The target is an HD domain-containing protein from Paenibacillus.

Target sequence: MQMQLVLMHNEMNHLLERDSETYDHSVRVASMAKVMAYGLKLDSKQTFQLVNGCYLHDIGKLRIPLEILNKPSGLAPHEWDLMRLHPTVGADMLKEYDFIDQEIIDVVEFHHERWNGDGYCAGLKGQDIPVFARICSIIDAFDSMISSRTYHRGLSVNEAVDQLVLNAGTQFDKQYVHIFIQQLNLNE

Starting minibinder sequence: DEERRERAIATAKRLSAEIDEIVRSGGKGEEERLAALLEESARLLFEHSGAKDEAEFVSAMFGLELL

Predicted starting complex, target first:
Amino acid sequence: MQMQLVLMHNEMNHLLERDSETYDHSVRVASMAKVMAYGLKLDSKQTFQLVNGCYLHDIGKLRIPLEILNKPSGLAPHEWDLMRLHPTVGADMLKEYDFIDQEIIDVVEFHHERWNGDGYCAGLKGQDIPVFARICSIIDAFDSMISSRTYHRGLSVNEAVDQLVLNAGTQFDKQYVHIFIQQLNLNE
Amino acid sequence: DEERRERAIATAKRLSAEIDEIVRSGGKGEEERLAALLEESARLLFEHSGAKDEAEFVSAMFGLELL
Repeated sequence: MQMQLVLMHNEMNHLLERDSETYDHSVRVASMAKVMAYGLKLDSKQTFQLVNGCYLHDIGKLRIPLEILNKPSGLAPHEWDLMRLHPTVGADMLKEYDFIDQEIIDVVEFHHERWNGDGYCAGLKGQDIPVFARICSIIDAFDSMISSRTYHRGLSVNEAVDQLVLNAGTQFDKQYVHIFIQQLNLNE
Repeated sequence: DEERRERAIATAKRLSAEIDEIVRSGGKGEEERLAALLEESARLLFEHSGAKDEAEFVSAMFGLELL
């Protein structure tokens, strides 16, 4: 286990070297996932699963060509096709690690599924989406909205919360949107 | 914060080089060095996370056995 953990963290060290913004995002999403785990009263195993699933959710970007990954804007349709593979590619990468269980792999694979079934890569709908992937999707979207980037300013917390609420029941599981927002208010 | 980010990248490169060396040597007899590298990786993550409590964050990321 210790060697495998070191090797997995080495992959994330490479992500930091290659795409520091994606690494920073992944760490913030993991930190918020811990807060969510406390709010949900998850046990230590479930907390480990949710937090590591969120930490690793973008690991598949290590396989995306750098010129696509770091492109400032305007991905062509075929570039989007490659980018959309990162959940599946990430899930496949994690199968190499003995300590990584299916719940963690499921977060990585399904964090871009949408509650209404319009997501990718499988098009899962509603309760067919693993619970921790539904939670990761909310946190991922929130962090992406509030983070400033070279080509645009991030939203305020209140603006991002408004977007989560607007898309509850379509993009996001409404139940977990409400719980996440509650945790944001308690942890200002 | 740019300087903090650049220091984090430099740390990640050093950790990667040390890990690659251990892998090339087969890893045998390197248990204490691997534990130290894991601890350093956990501290890098904690410092980068904005989390308030190191023990709780590290426990969540690595399980309870690191506590």

All structures here were computer models, and effects on binding were predicted from them rather than measured.

The first step, Met61Leu in the binder's third helix, left predicted affinity about the same. Methionine had packed against target Val51 and Tyr55, with a backbone hydrogen bond to Asn52, whereas leucine kept only Tyr55. The bond to Asn52 passed to binder Ala60, and binder Phe57 picked up target Ala30, so the contacts seemed to have been redistributed more than improved. The starting design remained the parent sequence.

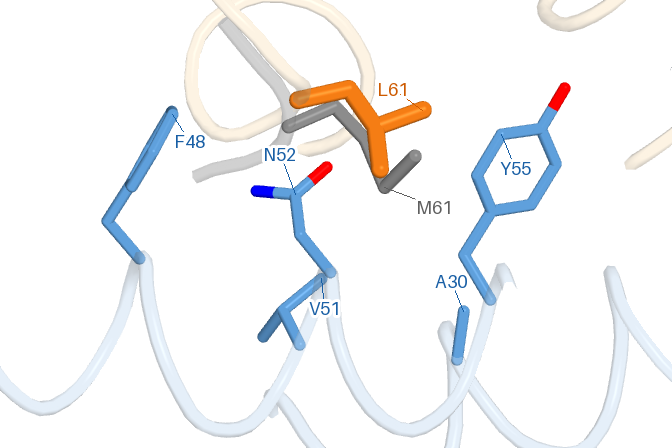
Met61Leu near target Val51, Asn52 and Tyr55, with the old side chain in gray, the new one in orange and target residues in blue. Each close-up shows one of several predicted models, with close polar atoms joined by dashes; the text goes by what most predictions agree on, which may be fewer bonds.

With Leu45Ile, in the second helix, predicted affinity rose. Leucine had lain against target His9, Val27 and Tyr55, and isoleucine held on to His9 and Tyr55. Binder Leu44 replaced Ile9 against target Leu16, and binder Lys13 gained a backbone hydrogen bond with target Glu17. Isoleucine branches closer to the backbone and reaches less far, which may have let the helices settle more comfortably. The mutation was kept.

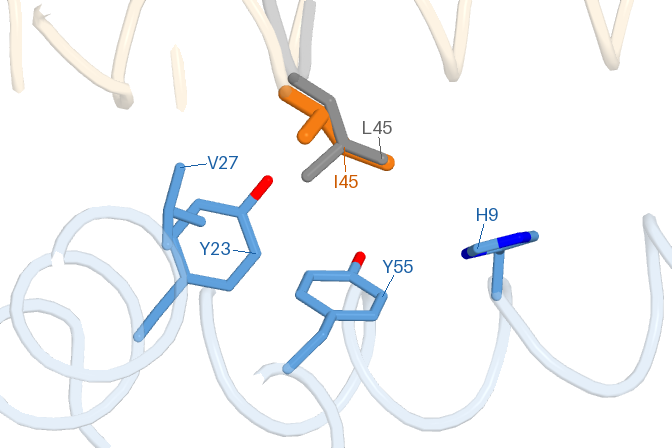
Leu45Ile beside target His9, Tyr23, Val27 and Tyr55.

Ala8Glu, in the first helix, gave a poorer predicted binder. Both residues only grazed target Leu16, but binder Leu44 lost its packing on that leucine. A carboxylate with no partner may have been unwelcome beside a hydrophobic contact, and Ala8 stayed.

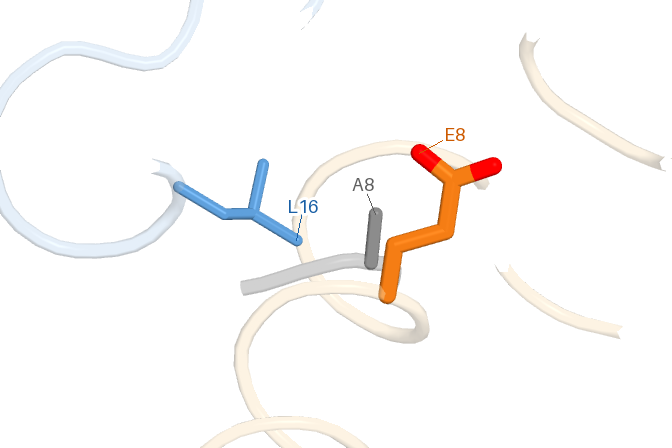
Ala8Glu next to target Leu16.

Met61Leu was then tried on the parent sequence carrying Ile45, and this time it brought a predicted gain. Leucine retained methionine's packing on target Val51 and Tyr55 and its backbone bond to Asn52, while adding packing against His9 and Asn52. Binder Phe57 also reached target Val27. Since positions 45 and 61 both bordered Tyr55, the shape of one side chain plausibly affected how well the other could sit. Leu61 joined Ile45 in the parent sequence.

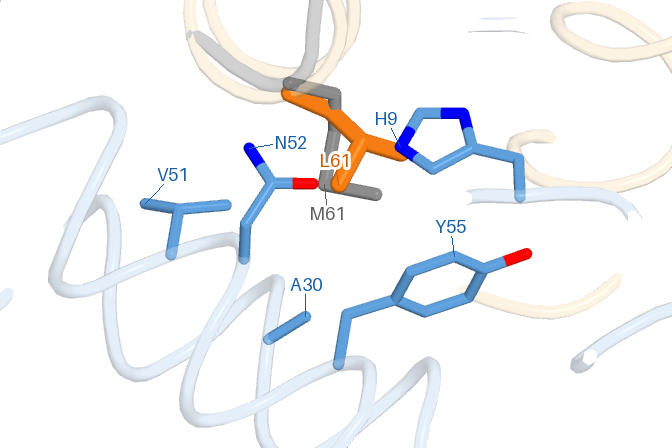
Met61Leu among target His9, Val51, Asn52 and Tyr55.

Predicted affinity fell sharply with Ser49Trp. The small serine in the second helix had only skimmed target Val27, Arg28 and Ser31, and the tryptophan variant could not be placed reliably on the target. There was probably no room for an indole ring so near the target's helix, though no dependable structure showed this. The mutation was dropped.

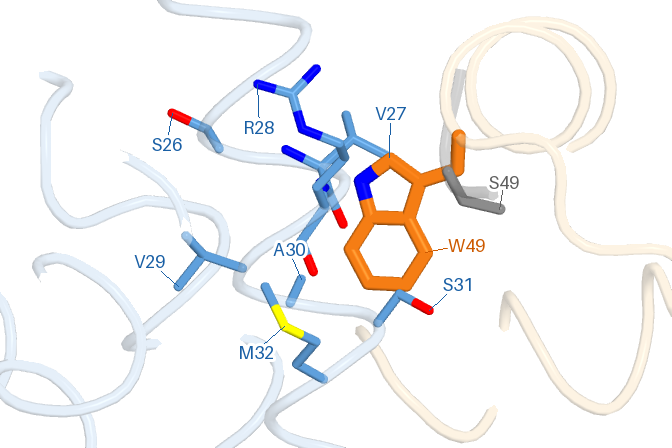
Ser49Trp, overlaid on the parent sequence's pose, near target Val27, Arg28 and Ser31.

Ala60Tyr, in the third helix, made no real difference in silico. Alanine had packed only on target Lys34, while tyrosine spread over Lys34, Thr47, Phe48 and Val51 and formed a backbone hydrogen bond with Asn52. However, the neighboring binder Leu61 lost its hold on target His9 and Val51. The ring may simply have traded existing packing for new packing, and Ala60 was retained.

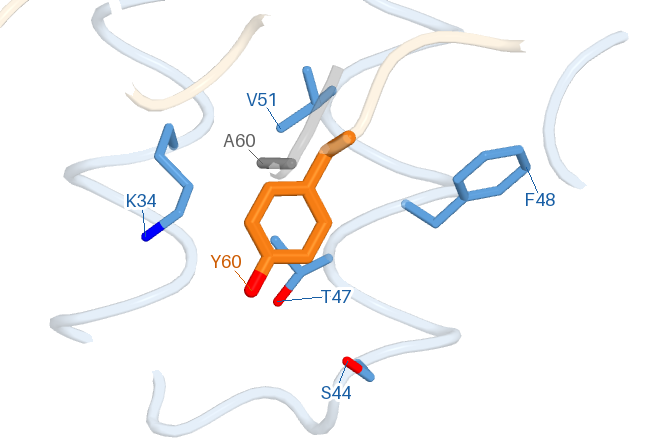
Ala60Tyr with target Lys34, Thr47, Phe48 and Val51.

The next step, Lys52Ile, caused a large predicted loss. Lysine sat in the loop between the binder's second and third helices and made only glancing contact with Asn187 and Glu188 at the target's C-terminus. The variant had no trustworthy binding arrangement. Such faint contacts did not explain the loss, although a branched hydrophobic residue might have disturbed the loop or removed a useful charge. The lysine stayed.

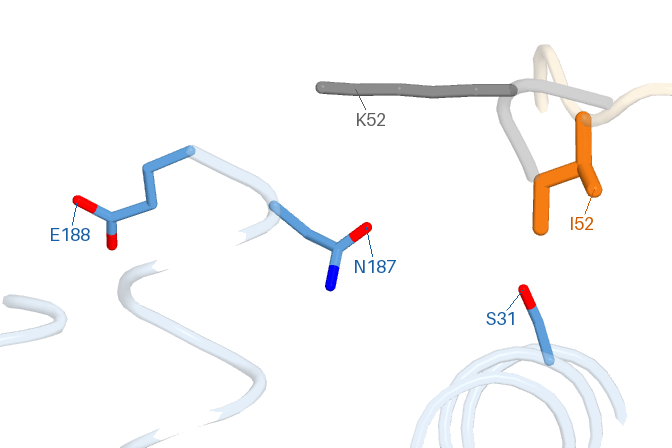
Lys52Ile, superimposed on the parent sequence's pose, near target Asn187 and Glu188.

His48Arg, in the second helix, outperformed the parent sequence in silico. Histidine had packed on target Tyr23 and Val27 and hydrogen-bonded to Asp24. Arginine stayed against Tyr23 and turned the Asp24 contact into a salt bridge, while binder Ser49 took up packing on Val27. A flat, positively charged guanidinium group seemed well matched to an acid next to an aromatic ring. Arg48 was carried forward.

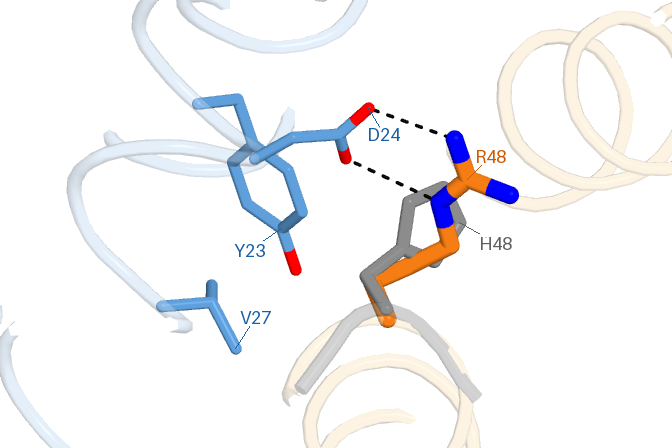
His48Arg facing target Tyr23, Asp24 and Val27.

Leu61Val was expected to be a weaker binder. Valine preserved the backbone bond to target Asn52 and the packing on Tyr55, but gave up Val51. One carbon shorter, it probably could not span this hydrophobic patch as leucine had, and Leu61 remained.

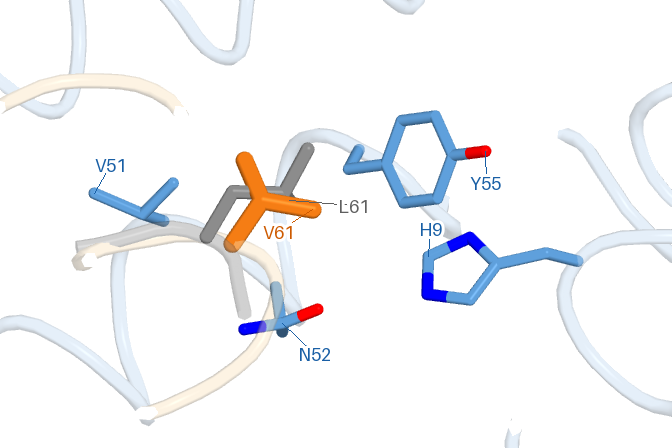
Leu61Val amid target His9, Val51, Asn52 and Tyr55.

Ile45Ala produced a better predicted binder. In the current parent sequence, isoleucine had packed on target Val27 and Tyr55. Alanine gave up both, and its backbone formed a hydrogen bond with target Tyr23. Binder Ile9 moved from target Leu16 to Ser20, binder Ala60 gained Val51, and binder Ser16 lost its bond to Asn10. Together with Leu45Ile, this suggested that bulk here had hindered a close fit. The variant became the parent sequence.

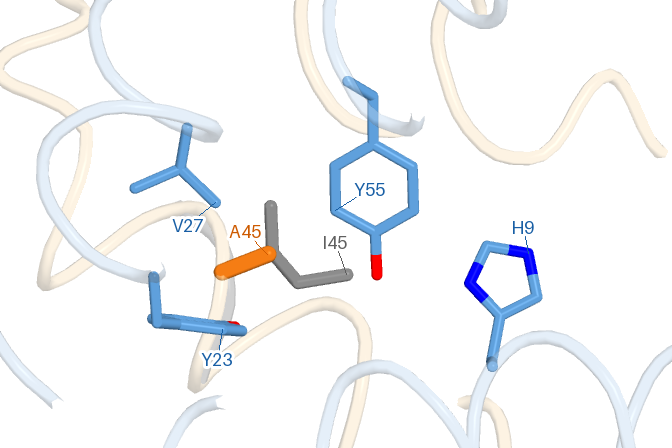
Ile45Ala with target His9, Tyr23, Val27 and Tyr55.

Predicted affinity fell with Arg48Lys. Lysine matched arginine's packing on target Tyr23 and Asp24 and its salt bridge to Asp24, yet the hydrogen bonds from binder Arg5 to target Ser20 and from binder Ala45 to target Tyr23 disappeared. Positive charge alone was apparently not enough, and arginine's broader head group may have helped keep the surrounding contacts aligned. Arginine was retained.

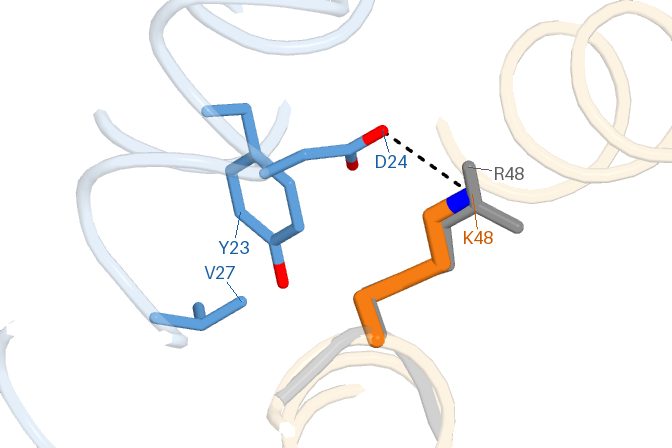
Arg48Lys alongside target Tyr23, Asp24 and Val27.

After Phe57Tyr, in the third helix, predicted affinity held steady. Phenylalanine had rested on target Ala30 and Ser31. Tyrosine kept Ser31, lost Ala30 and hydrogen-bonded to the backbone of Val27. The new bond may only have offset the lost packing and the cost of taking a hydroxyl out of water. The parent sequence kept Phe57.

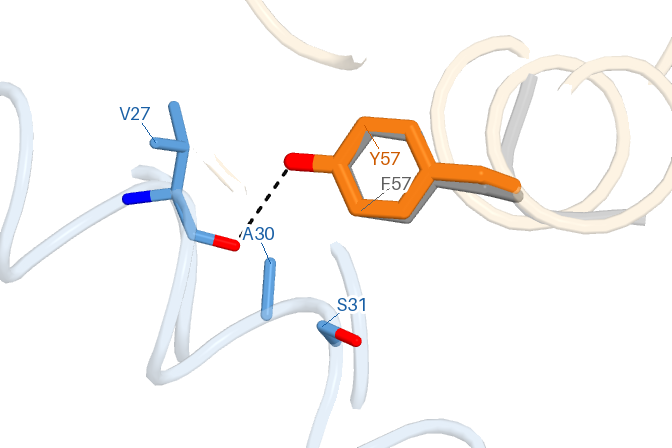
Phe57Tyr against target Val27, Ala30 and Ser31.

Arg48Ser underperformed in silico. Serine hydrogen-bonded to target Asp24 and packed on Val27, but had neither arginine's salt bridge nor its contact with Tyr23. Binder Arg4 formed a salt bridge with Asp24 instead, while binder Arg5 lost its bond to target Ser20. As with histidine, a plain hydrogen bond to Asp24 appeared to be worth less than what arginine offered, so the mutation was set aside.

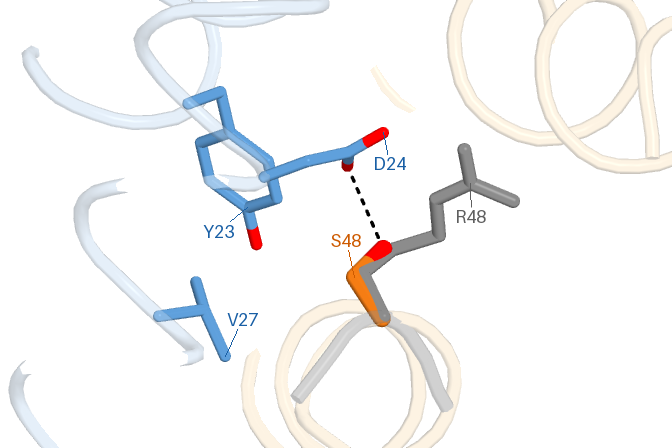
Arg48Ser near target Tyr23, Asp24 and Val27.

Leu38Met, in the second helix, yielded neither a clear predicted gain nor a loss. Leucine had covered target Leu5, Val6 and His9, and methionine kept Val6 and His9. Binder Leu34 also slipped off target Val6, while binder Lys13 gained a backbone bond with target Glu17. This patch seemed to accept either hydrophobic side chain, and Leu38 stayed in place.

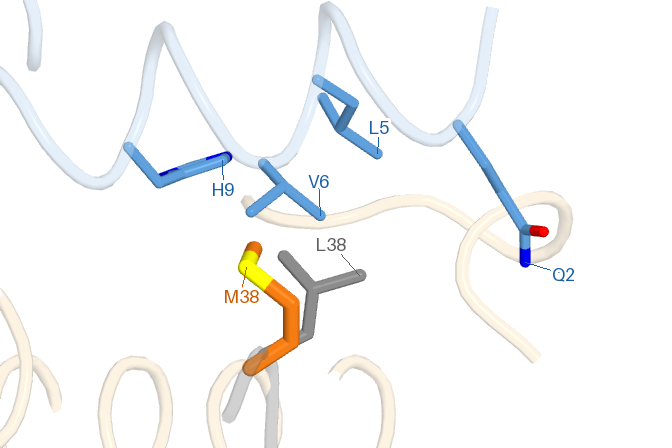
Leu38Met beside target Leu5, Val6 and His9.

Ala45Met was expected to be a far weaker binder. Methionine packed against target His9, Val27 and Tyr55, just as the original leucine had, but the backbone bond to Tyr23 was gone, as was binder Ile9's packing on target Ser20. Touching more of the target did not help, most likely because the longer side chain crowded the site. Alanine was kept.

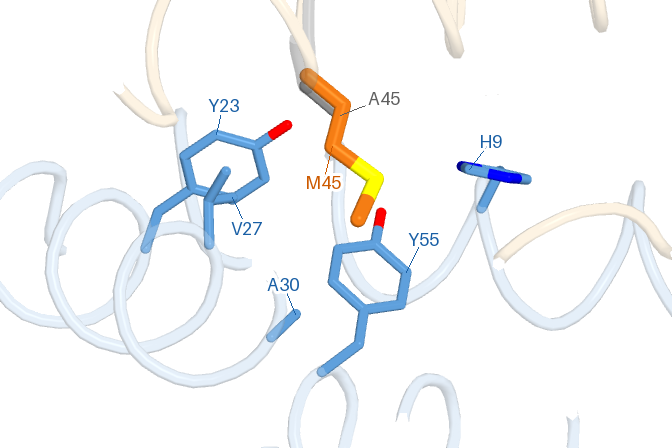
Ala45Met among target His9, Tyr23, Val27 and Tyr55.

With Ala12Met, in the first helix, predicted affinity dropped steeply. Alanine had nestled against target Asn13 and Leu16, whereas methionine lay on Asn13 and Glu17. Binder Lys13 gained a salt bridge to Glu17 and binder Ser16 switched its hydrogen bond from Glu17 to Asn10, but the Ala45 bond to target Tyr23 and the Ile9 contact with target Ser20 were lost. The extra bulk probably displaced a closely packed helix, and the mutation was discarded.

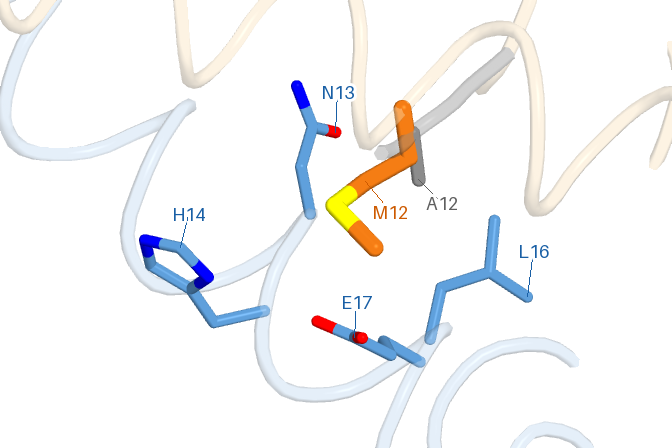
Ala12Met next to target Asn13, Leu16 and Glu17.

The best design overall was the one reached at Ile45Ala, which differed from the start by Leu45Ala/His48Arg/Met61Leu. It was a far better predicted binder than the starting design, and its interface was modelled with confidence.

Final sequence: DEERRERAIATAKRLSAEIDEIVRSGGKGEEERLAALLEESARLAFERSGAKDEAEFVSALFGLELL

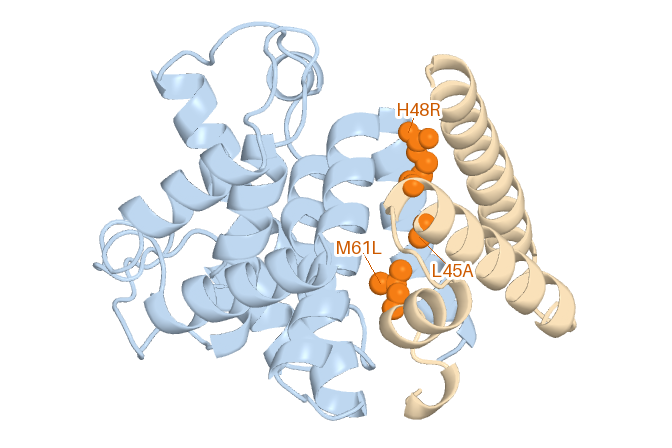
The whole final complex, with the target in pale blue, the binder in pale orange and the side chains that differ from the start as orange spheres.

Against this target, the predictions favored small side chains where the helices came close and longer ones at particular sites. Binder position 45 did best as alanine, with its backbone bonded to target Tyr23. Ala12, against target Asn13 and Leu16, and Ser49, against target Val27, were also much preferred to the bulky replacements tried. Position 48 favored arginine over histidine, lysine or serine for engaging target Tyr23 and Asp24. Position 61 favored leucine on target Val51 and Tyr55, though its advantage over methionine emerged only after Leu45 had been replaced.

Hydrophobic packing supplied much of the remaining modelled interface. Binder Ile19, Leu34 and Leu38 gathered around target Val6, Leu44 lay on target Leu16, Phe62 on target His9, and Phe57 on target Ala30 and Ser31. Methionine at binder position 38 and tyrosine at 57 or 60 were tolerated without predicted benefit. The predictions argued against bulk at 12, 45 and 49, glutamate at 8, isoleucine in place of the loop's Lys52, and shortening Leu61 to valine.